Minibinder variants against an archaeal HNH endonuclease

Target HNH endonuclease: MPYKDPEKRRENSRKYREDNKEEISRKRKEYVEKNKEKLDTYTKEYNASSSGKIVRANYTATHKEENKLYREKNKEKIKKQQHENYLKNREAVIKRTTKYHQEHREERKQWYSKYYQDIRLKVLARVDPNMKCAMCGCDDTRFLEVNHIKGGGNKEVQERRKESHTTSSNMILLIHTGKRDVKDLNLLCRACNSIDHLERVYGKTGLKVVWDKETTK

Starting binder: GKSLDEQLDEVEDELESADGDDFEDLFDEAFILYAEMILLFGGDIEEFEEYLAENHPDQFELYEAYKKFIQ

This is the structural model for those sequences.
């Protein structure tokens, strides 16, 4: 063993690395290329692992907190800059958004109709889980309406209009959002609802609705 | 005139009472306001979504449902 002195051994190691720098680099490139699929597989598995997910979550949380502190510290300056940028770009944003709506009008209309009908069905079921007219038993949900059991619907609408800019009397979204309960409500089909209204105004009419399921086939 | 938040409050009142015929037009007005609010927040969609969820949760439900549709 020619080199028992640790300092001489370290000097020889430095000289070897310097004298062979290009060869060491070439061998490293060859190793990476020969093992690329294995290395790519390992990276993919690490990113999917619990450790990889935890590291990404911690990075995101740290940067979010740092950004929050900066915004709080510079609140008034940022508000002014954002407002100036808003005024500069407002008309372009409105124009672009309006153009998108016009270009996709039919698709949006179909989506709105379905979205509203899904909510309506949920509200009807909340009013009456059987989803039937309380008078004739109609179970075609297209014809069912929300009804005030003891009347007073017109009064409720008039009071709401005093507090709001709306002209509509519809309660579907109010019930959906929990702003109106359903304790005094039931379901009537449109025909029975009309008869109920007439009888509140004029007294008994002798009219009766019959829901005949056999003829609807 | 009116701030964007005041306009959101007015649209919310109208949406709460909307029938199917009015719903489309009111949503179009609301969505334009959402685009303006995102711009006011410097394009920070996450900050806007947090604001909307906290201050107008019913509108946030509508916004999220529509966002899923256009994606």
């Amino acid at each position: 063993m020619p080199y028992k002195d640790p300092e001489k051994r370290r000097e020889n190691s430095r000289k070897y690395r310097e004298d062979n720098k290009e060869e060491i680099s070439r061998k490293r490139k060859e190793y990476v290329e020969k093992n690329k699929e294995k290395l790519d597989t390992y990276t993919k598995e690490y990113n999917a692992s619990s450790s990889g997910k935890i590291v990404r979550a911690n990075y995101t949380a740290t940067h979010k907190e740092e950004n929050k502190l900066y915004r709080e510290k510079n609140k008034e300056k940022i508000k002014k800059q954002q407002h100036e940028n808003y005024l500069k770009n407002r008309e372009a944003v409105i124009k672009r958004t309006t153009k998108y709506h016009q270009e996709h009008r039919e698709e949006r209309k179909q989506w709105y109709s379905k979205y509203y009908q899904d909510i309506r069905l949920k509200v009807l079921a909340r009013v009456d889980p059987n989803m039937k007219c309380a008078m004739c038993g109609c179970d075609d949900t297209r014809f069912l309406e929300v009804n005030h059991i003891k009347g007073g619907g017109n009064k409720e609408v008039q009071e709401r209009r005093k507090e709001s800019h709306t002209t509509s009397s519809n309660m579907i979204l109010l019930i959906h959002t929990g702003k109106r309960d359903v304790k005094d409500l039931n379901l009537l089909c449109r025909a029975c609802n009309s008869i109920d209204h007439l009888e509140r105004v004029y007294g008994k009419t002798g009219l009766k609705v019959v829901w005949d399921k056999e003829t609807t086939k | 005139g009116k701030s964007l938040d005041e306009q959101l409050d007015e649209v919310e009142d109208e949406l709460e009472s909307a029938d199917g015929d009015d719903f489309e037009d009111l949503f179009d007005e609301a969505f334009i306001l959402y685009a303006e609010m995102i711009l006011l927040f410097g394009g920070d969609i996450e900050e806007f979504e947090e604001y909307l969820a906290e201050n107008h949760p019913d509108q946030f439900e509508l916004y999220e449902a529509y966002k899923k549709f256009i994606q």

The site was a largely helical stretch of the target, rich in aromatic and basic residues, from Tyr86 to Tyr116, plus a second patch from Thr166 to Lys179. The 71-residue binder met it with helices 1, 2 and 4; residues numbered above 71 belong to the target. All structures and binding outcomes were computed, not measured. Each variant was built on the baseline, the best design up to that point.

1. Asp19 to Tyr, Phe41 to Tyr and Glu61 to Lys scored far below the baseline. No reliable pose emerged. Loop residue Asp19 had rested on target Asn170, Phe41 had grazed Gln82, and Glu61 in helix 4 had hydrogen-bonded to His176. Lysine may have suited that histidine poorly.

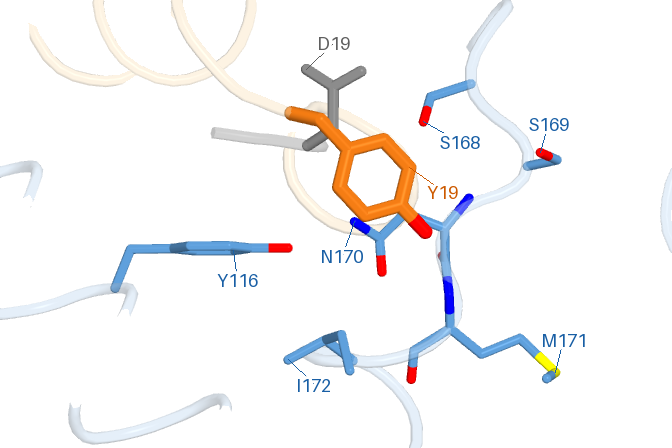
Asp19 to Tyr, overlaid on the earlier pose near Asn170, with the old side chain gray, the new one orange and target residues blue. Only one of the repeated predictions is pictured each time, with dashes for its possible hydrogen bonds; some don't hold up in repeat predictions, and the text doesn't count them.

2. Glu10 to Pro, Leu15 to Glu and Glu46 to Gln lowered predicted affinity sharply, leaving the binder's placement uncertain. In helix 1, Glu10 and Leu15 had only brushed target His165 and Leu173; Glu46 had no stable partner. Proline or a new charge may have destabilized helix 1.

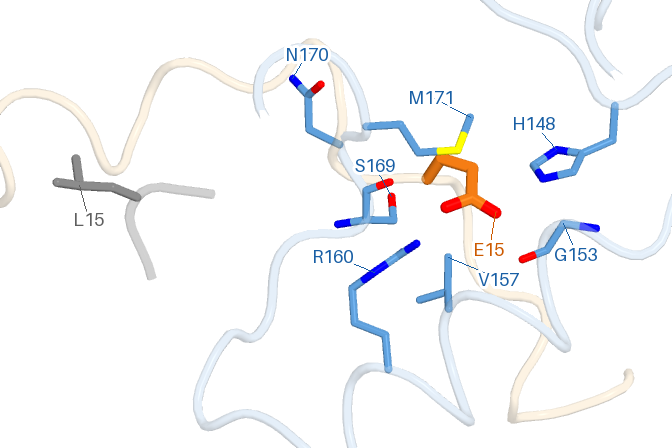
Leu15 to Glu, overlaid on the earlier pose near Arg160, Asn170 and Met171.

3. With Asp13 to Asn and Glu36 to Tyr, predicted affinity was much lower, and docking was unresolved. Asp13 had been peripheral, but Glu36 in helix 2 had formed a salt bridge with target Arg90 and a hydrogen bond with Tyr86. A bulky ring probably could not reproduce that polar fit.

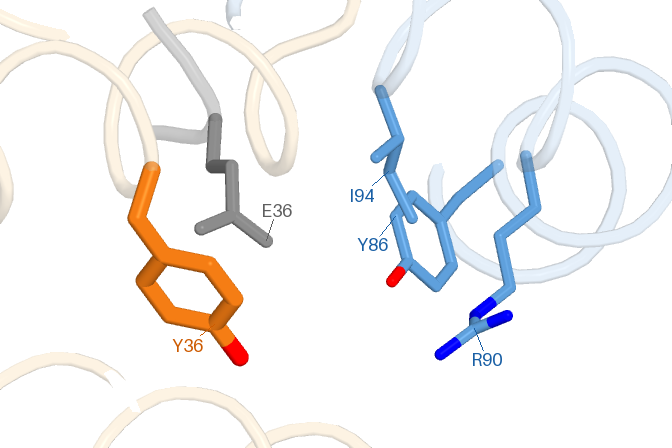
Glu36 to Tyr beside Tyr86, Arg90 and Ile94.

4. Glu14 to Met with Phe23 to Tyr was far inferior by the score and gave no dependable complex. Glu14 had skimmed target His165 and Thr166, while Phe23 in helix 2 had nestled against Tyr115, Tyr116 and Leu173. Burying a hydroxyl there may have been costly.

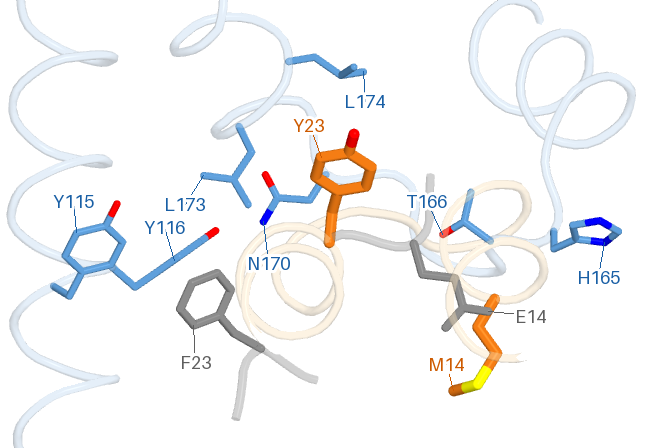
Phe23 to Tyr and Glu14 to Met, overlaid on the earlier pose near Tyr115, Tyr116, His165 and Leu173.

5. Leu40 to Ala, Glu46 to Ala and Phe69 to Ile scored far lower, with no trustworthy pose. Leu40 in helix 2 had covered target Tyr86, and Phe69 in helix 4 had lain against Glu107 and Trp111. Both replacements offered less nonpolar surface, a plausible cost beside aromatic rings.

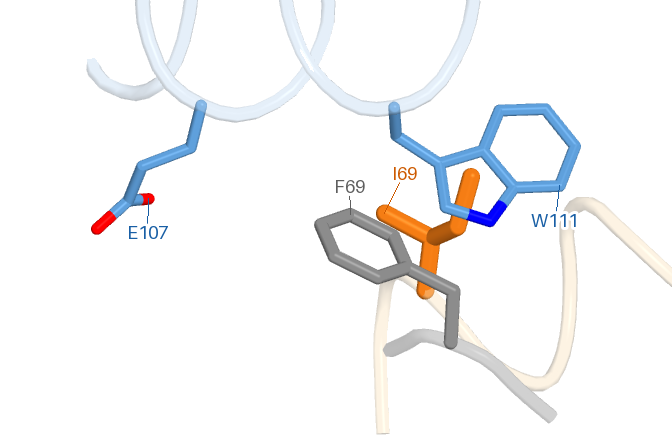
Phe69 to Ile, overlaid on the earlier pose beside Glu107 and Trp111.

6. After Glu16 to Asp, Leu39 to Val and Gly42 to Lys, predicted affinity fell steeply and the model found no firm arrangement. Glu16 in helix 1 had reached target Leu174 and Lys179, and Leu39 in helix 2 had touched Tyr86, Asn89 and Val93. Shorter side chains may have fallen short. Loop residue Gly42 had been marginal to the interface.

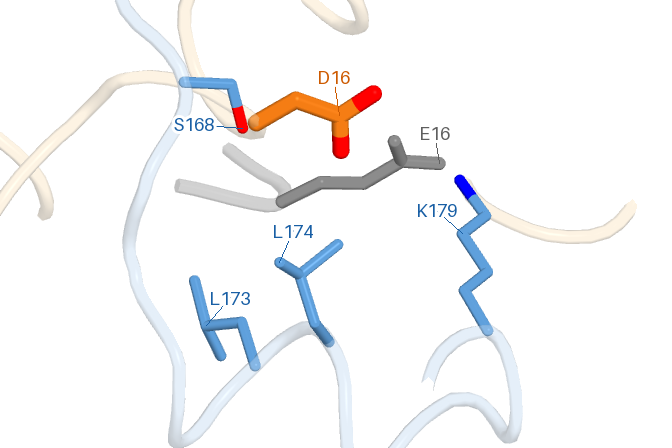
Glu16 to Asp near Leu174 and Lys179.

7. Leu40 to Glu with Ala65 to Glu scored far below the baseline, and the pose became indeterminate. Leu40 had leaned on target Tyr86, and Ala65 in helix 4 on Trp111 and Tyr115. Carboxylates were probably poor partners for these ring faces.

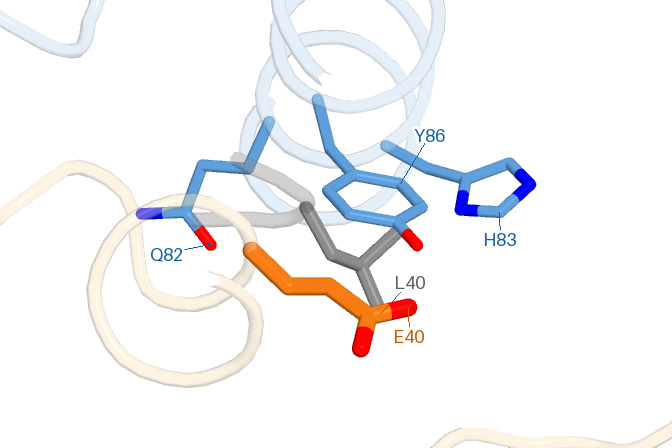
Leu40 to Glu near Gln82, His83 and Tyr86.

8. Ile32 to Asn, Phe41 to Tyr and Phe69 to Ile gave much lower predicted affinity and no convincing complex. Ile32 in helix 2 had made a hydrophobic contact with target Ile94, which an amide would likely weaken. The other two mutations had appeared before, also in combinations, so their shares remained unknown.

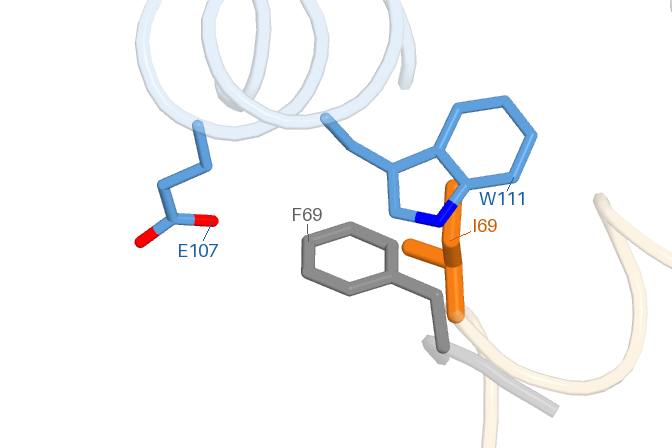
Phe69 to Ile next to Glu107 and Trp111.

9. The variant with Glu24 to His, Leu40 to Tyr and Glu61 to Asp was greatly inferior by the score. Its position could not be established. Glu24 in helix 2 had lain along target Lys109 and Tyr112. Tyrosine may have crowded Tyr86, and aspartate may have been too short to reach His176.

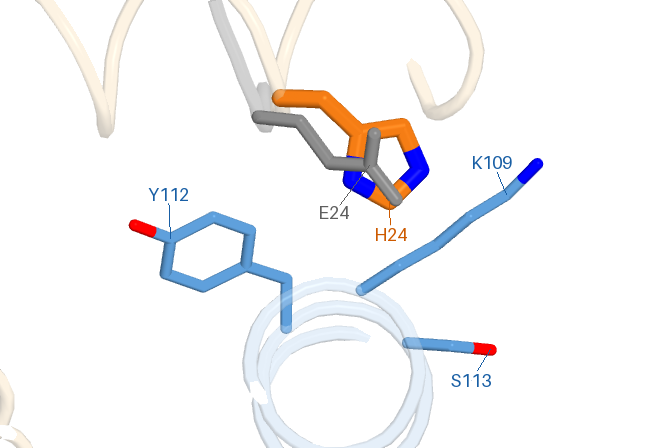
Glu24 to His, overlaid on the earlier pose near Lys109, Tyr112 and Ser113.

10. With Asp19 to Asn, Gly20 to Trp and Asp58 to Leu, predicted affinity decreased. Asn19 traded target Asn170 for a backbone hydrogen bond with Ser168. At the start of helix 2, where glycine had hardly reached Tyr116, Trp20 hydrogen-bonded to it and spread over Ile119, Asn170, Ile172 and Leu173. However, Phe23 lost Tyr116, and Leu58 in helix 4 kept Thr177 but gave up the salt bridge to Lys179. These losses may have outweighed the added surface.

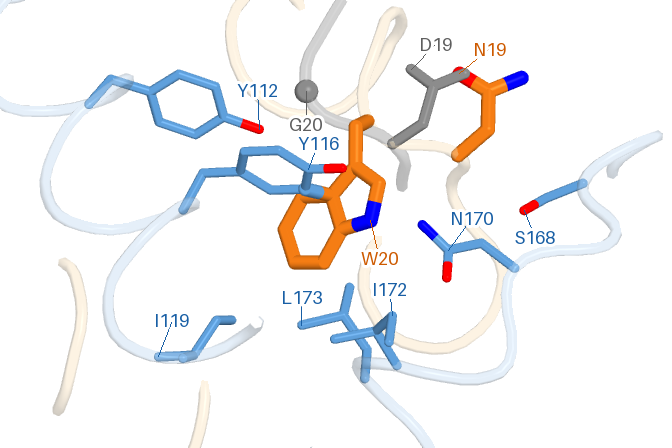
Gly20 to Trp and Asp19 to Asn near Tyr116, Ser168 and Leu173.

11. Glu47 to Ala, Glu61 to Tyr and Phe69 to Val scored far below the baseline, without a credible pose. Glu47 in helix 3 had held no lasting target contact. Losing the carboxylate at His176 or the ring against Trp111 seemed likelier causes, consistent with earlier mutations at both positions.

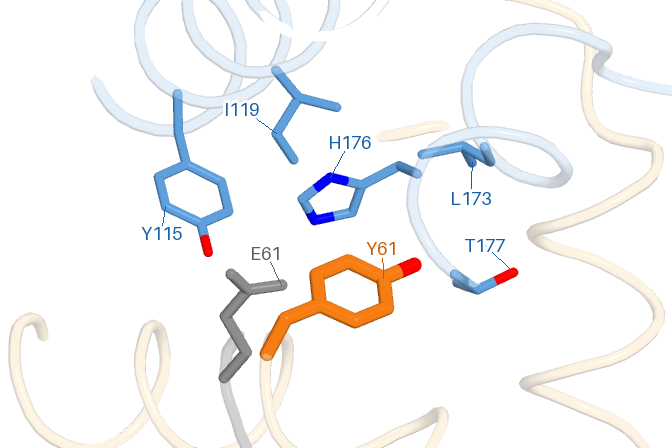
Glu61 to Tyr near Tyr115, His176 and Thr177.

12. Leu4 to Trp with Leu62 to Trp cut predicted affinity heavily and left the binding mode undefined. Leu4 in helix 1 had met target Tyr86, and Leu62 in helix 4 had met Trp111 and Tyr115. The large indoles may not have fitted.

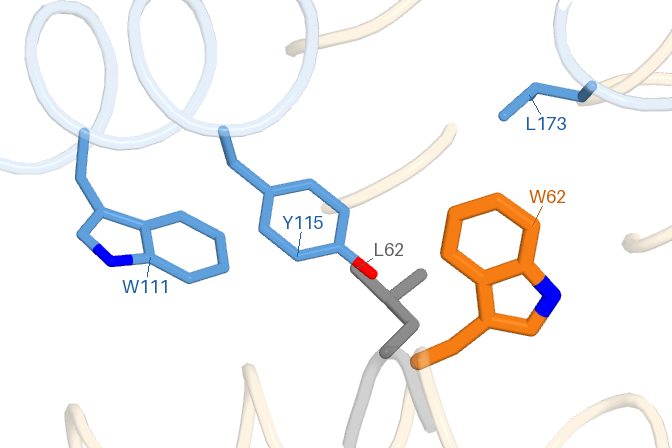
Leu62 to Trp, overlaid on the earlier pose near Trp111, Tyr115 and Leu173.

13. For Glu16 to Lys, Gly42 to Ala and Ala65 to Pro, predicted affinity was far lower, with no settled placement. Lysine replaced the salt-bridge partner of target Lys179 with a like charge, and proline may have distorted helix 4 where it faced Trp111 and Tyr115.

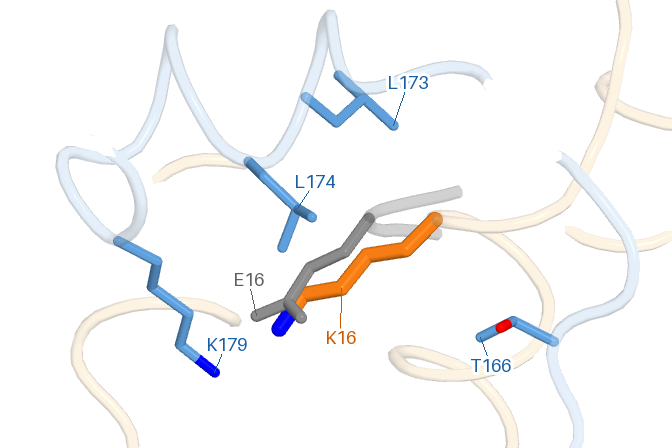
Glu16 to Lys near Leu174 and Lys179.

14. Gly20 to Glu, Glu24 to Phe and Phe31 to Gly scored above the baseline and were carried forward. All lay in helix 2. Glu20 gained hydrogen bonds to target Ser113 and Gln117. Phe24 kept Lys109 and Tyr112 and added Arg105 and Arg108, whose long basic side chains can lie favorably against a phenyl ring. Gly31 largely vacated His101, and binder Tyr66 hydrogen-bonded to that histidine while leaving Arg108 and Trp111. Phe27 gained Tyr115. Any of these shifts could have contributed.

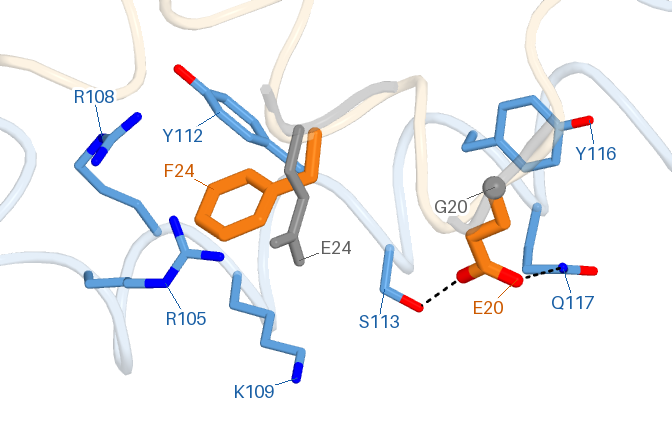
Glu24 to Phe and Gly20 to Glu among Arg105, Arg108, Lys109, Tyr112, Ser113 and Gln117.

15. Glu12 to Asp, Glu14 to Leu and Ala65 to Arg were together inferior by the score. In helix 1, Asp12 lost the salt bridge Glu12 had been making with target Lys179, and Leu14 had no persistent contact. Arg65 retained Trp111 and Tyr115 and paired with Asp118, but came close to the like-charged Lys122. The binder shifted, losing the Ser17 hydrogen bond to Ser168 and that of Glu20 to Ser113, which may have offset the new pairing.

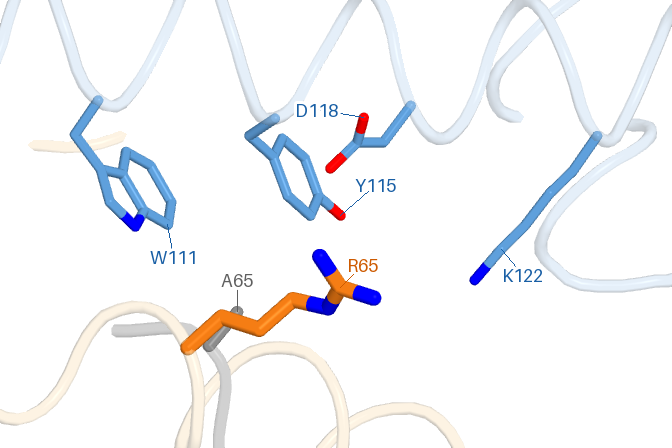
Ala65 to Arg near Trp111, Tyr115, Asp118 and Lys122.

16. With Glu36 to Gln, Leu62 to Tyr and Tyr66 to Glu, predicted affinity increased, and this variant became the baseline. Gln36 held target Arg90 by a hydrogen bond instead of a salt bridge and kept Ile94, though not Tyr86. Tyr62 contacted Leu173 where leucine had touched Tyr115. In helix 4, Glu66 preserved the hydrogen bond to His101, added bonds to Tyr112 and formed a salt bridge with Arg108. A carboxylate plausibly suited this basic, donor-rich spot, though its effect was not isolated.

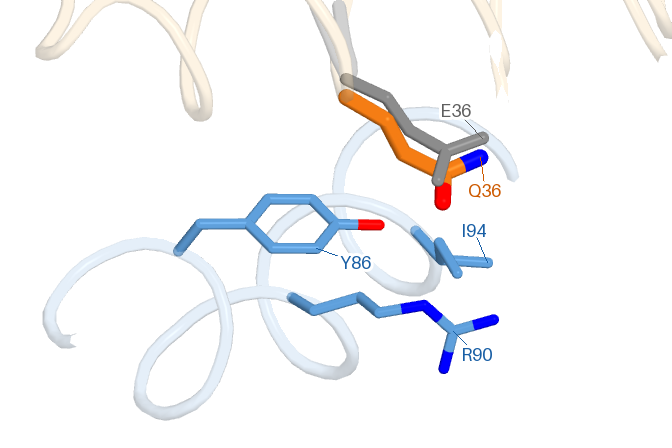
Glu36 to Gln beside Tyr86, Arg90 and Ile94.

17. Glu16 to Leu with Asp28 to Asn was superior by the score and was kept. Leu16 stayed against target Leu174 and Lys179 without the salt bridge, and binder Glu12 lost its bridge to Lys179 too. Asn28 in helix 2 exchanged a salt bridge with Arg108 for a hydrogen bond, while Phe23 gained Ile119. Position 16 perhaps needed nonpolar packing more than charge, and Glu66 may have made a second acid at Arg108 unnecessary.

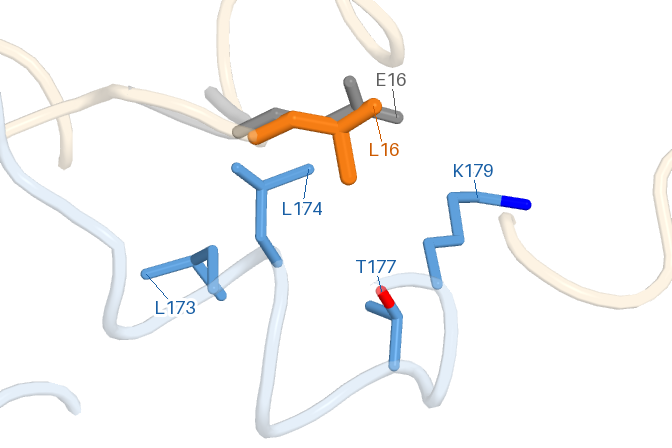
Glu16 to Leu near Leu173, Leu174, Thr177 and Lys179.

The best design overall combined the mutations of variants 14, 16 and 17. It scored far above the start, with a confidently predicted interface.

Final binder: GKSLDEQLDEVEDELLSADEDDFFDLFNEAGILYAQMILLFGGDIEEFEEYLAENHPDQFEYYEAEKKFIQ

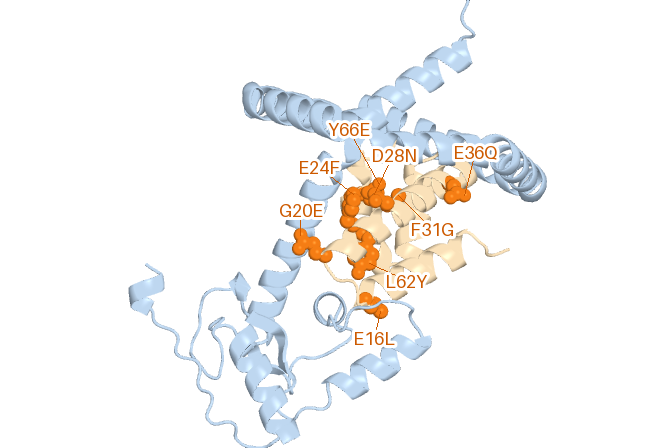
The final complex, with the target pale blue, the binder pale orange and side chains differing from the start as orange spheres.

Since no mutation was tested alone, the preferences remained inferences. The predictions favored binder phenylalanines at 23, 24, 27 and 69, covering the target surface around Arg108, Trp111, Tyr112, Tyr115 and Tyr116. They favored aliphatic side chains elsewhere: Leu4, Leu39 and Leu40 around target Tyr86, Ile32 against Ile94, Leu16 against Leu174, and a small Ala65 against Tyr115.

Favored polar contacts paired binder acids with target donors: Glu20 with Ser113 and Gln117, Asp58 with Lys179, Glu61 with Tyr115 and His176, and Glu66 with His101, Arg108 and Tyr112. Neutral amides sufficed at 28 and 36, facing Arg108 and Arg90.

The predictions disfavored variants with helical prolines, charge at 40 or 65, a smaller side chain at 39 or 69, aspartate or lysine at 16, tyrosine at 23 or 36, tryptophan at 4, 20 or 62, or any tested replacement of Leu40 or Glu61.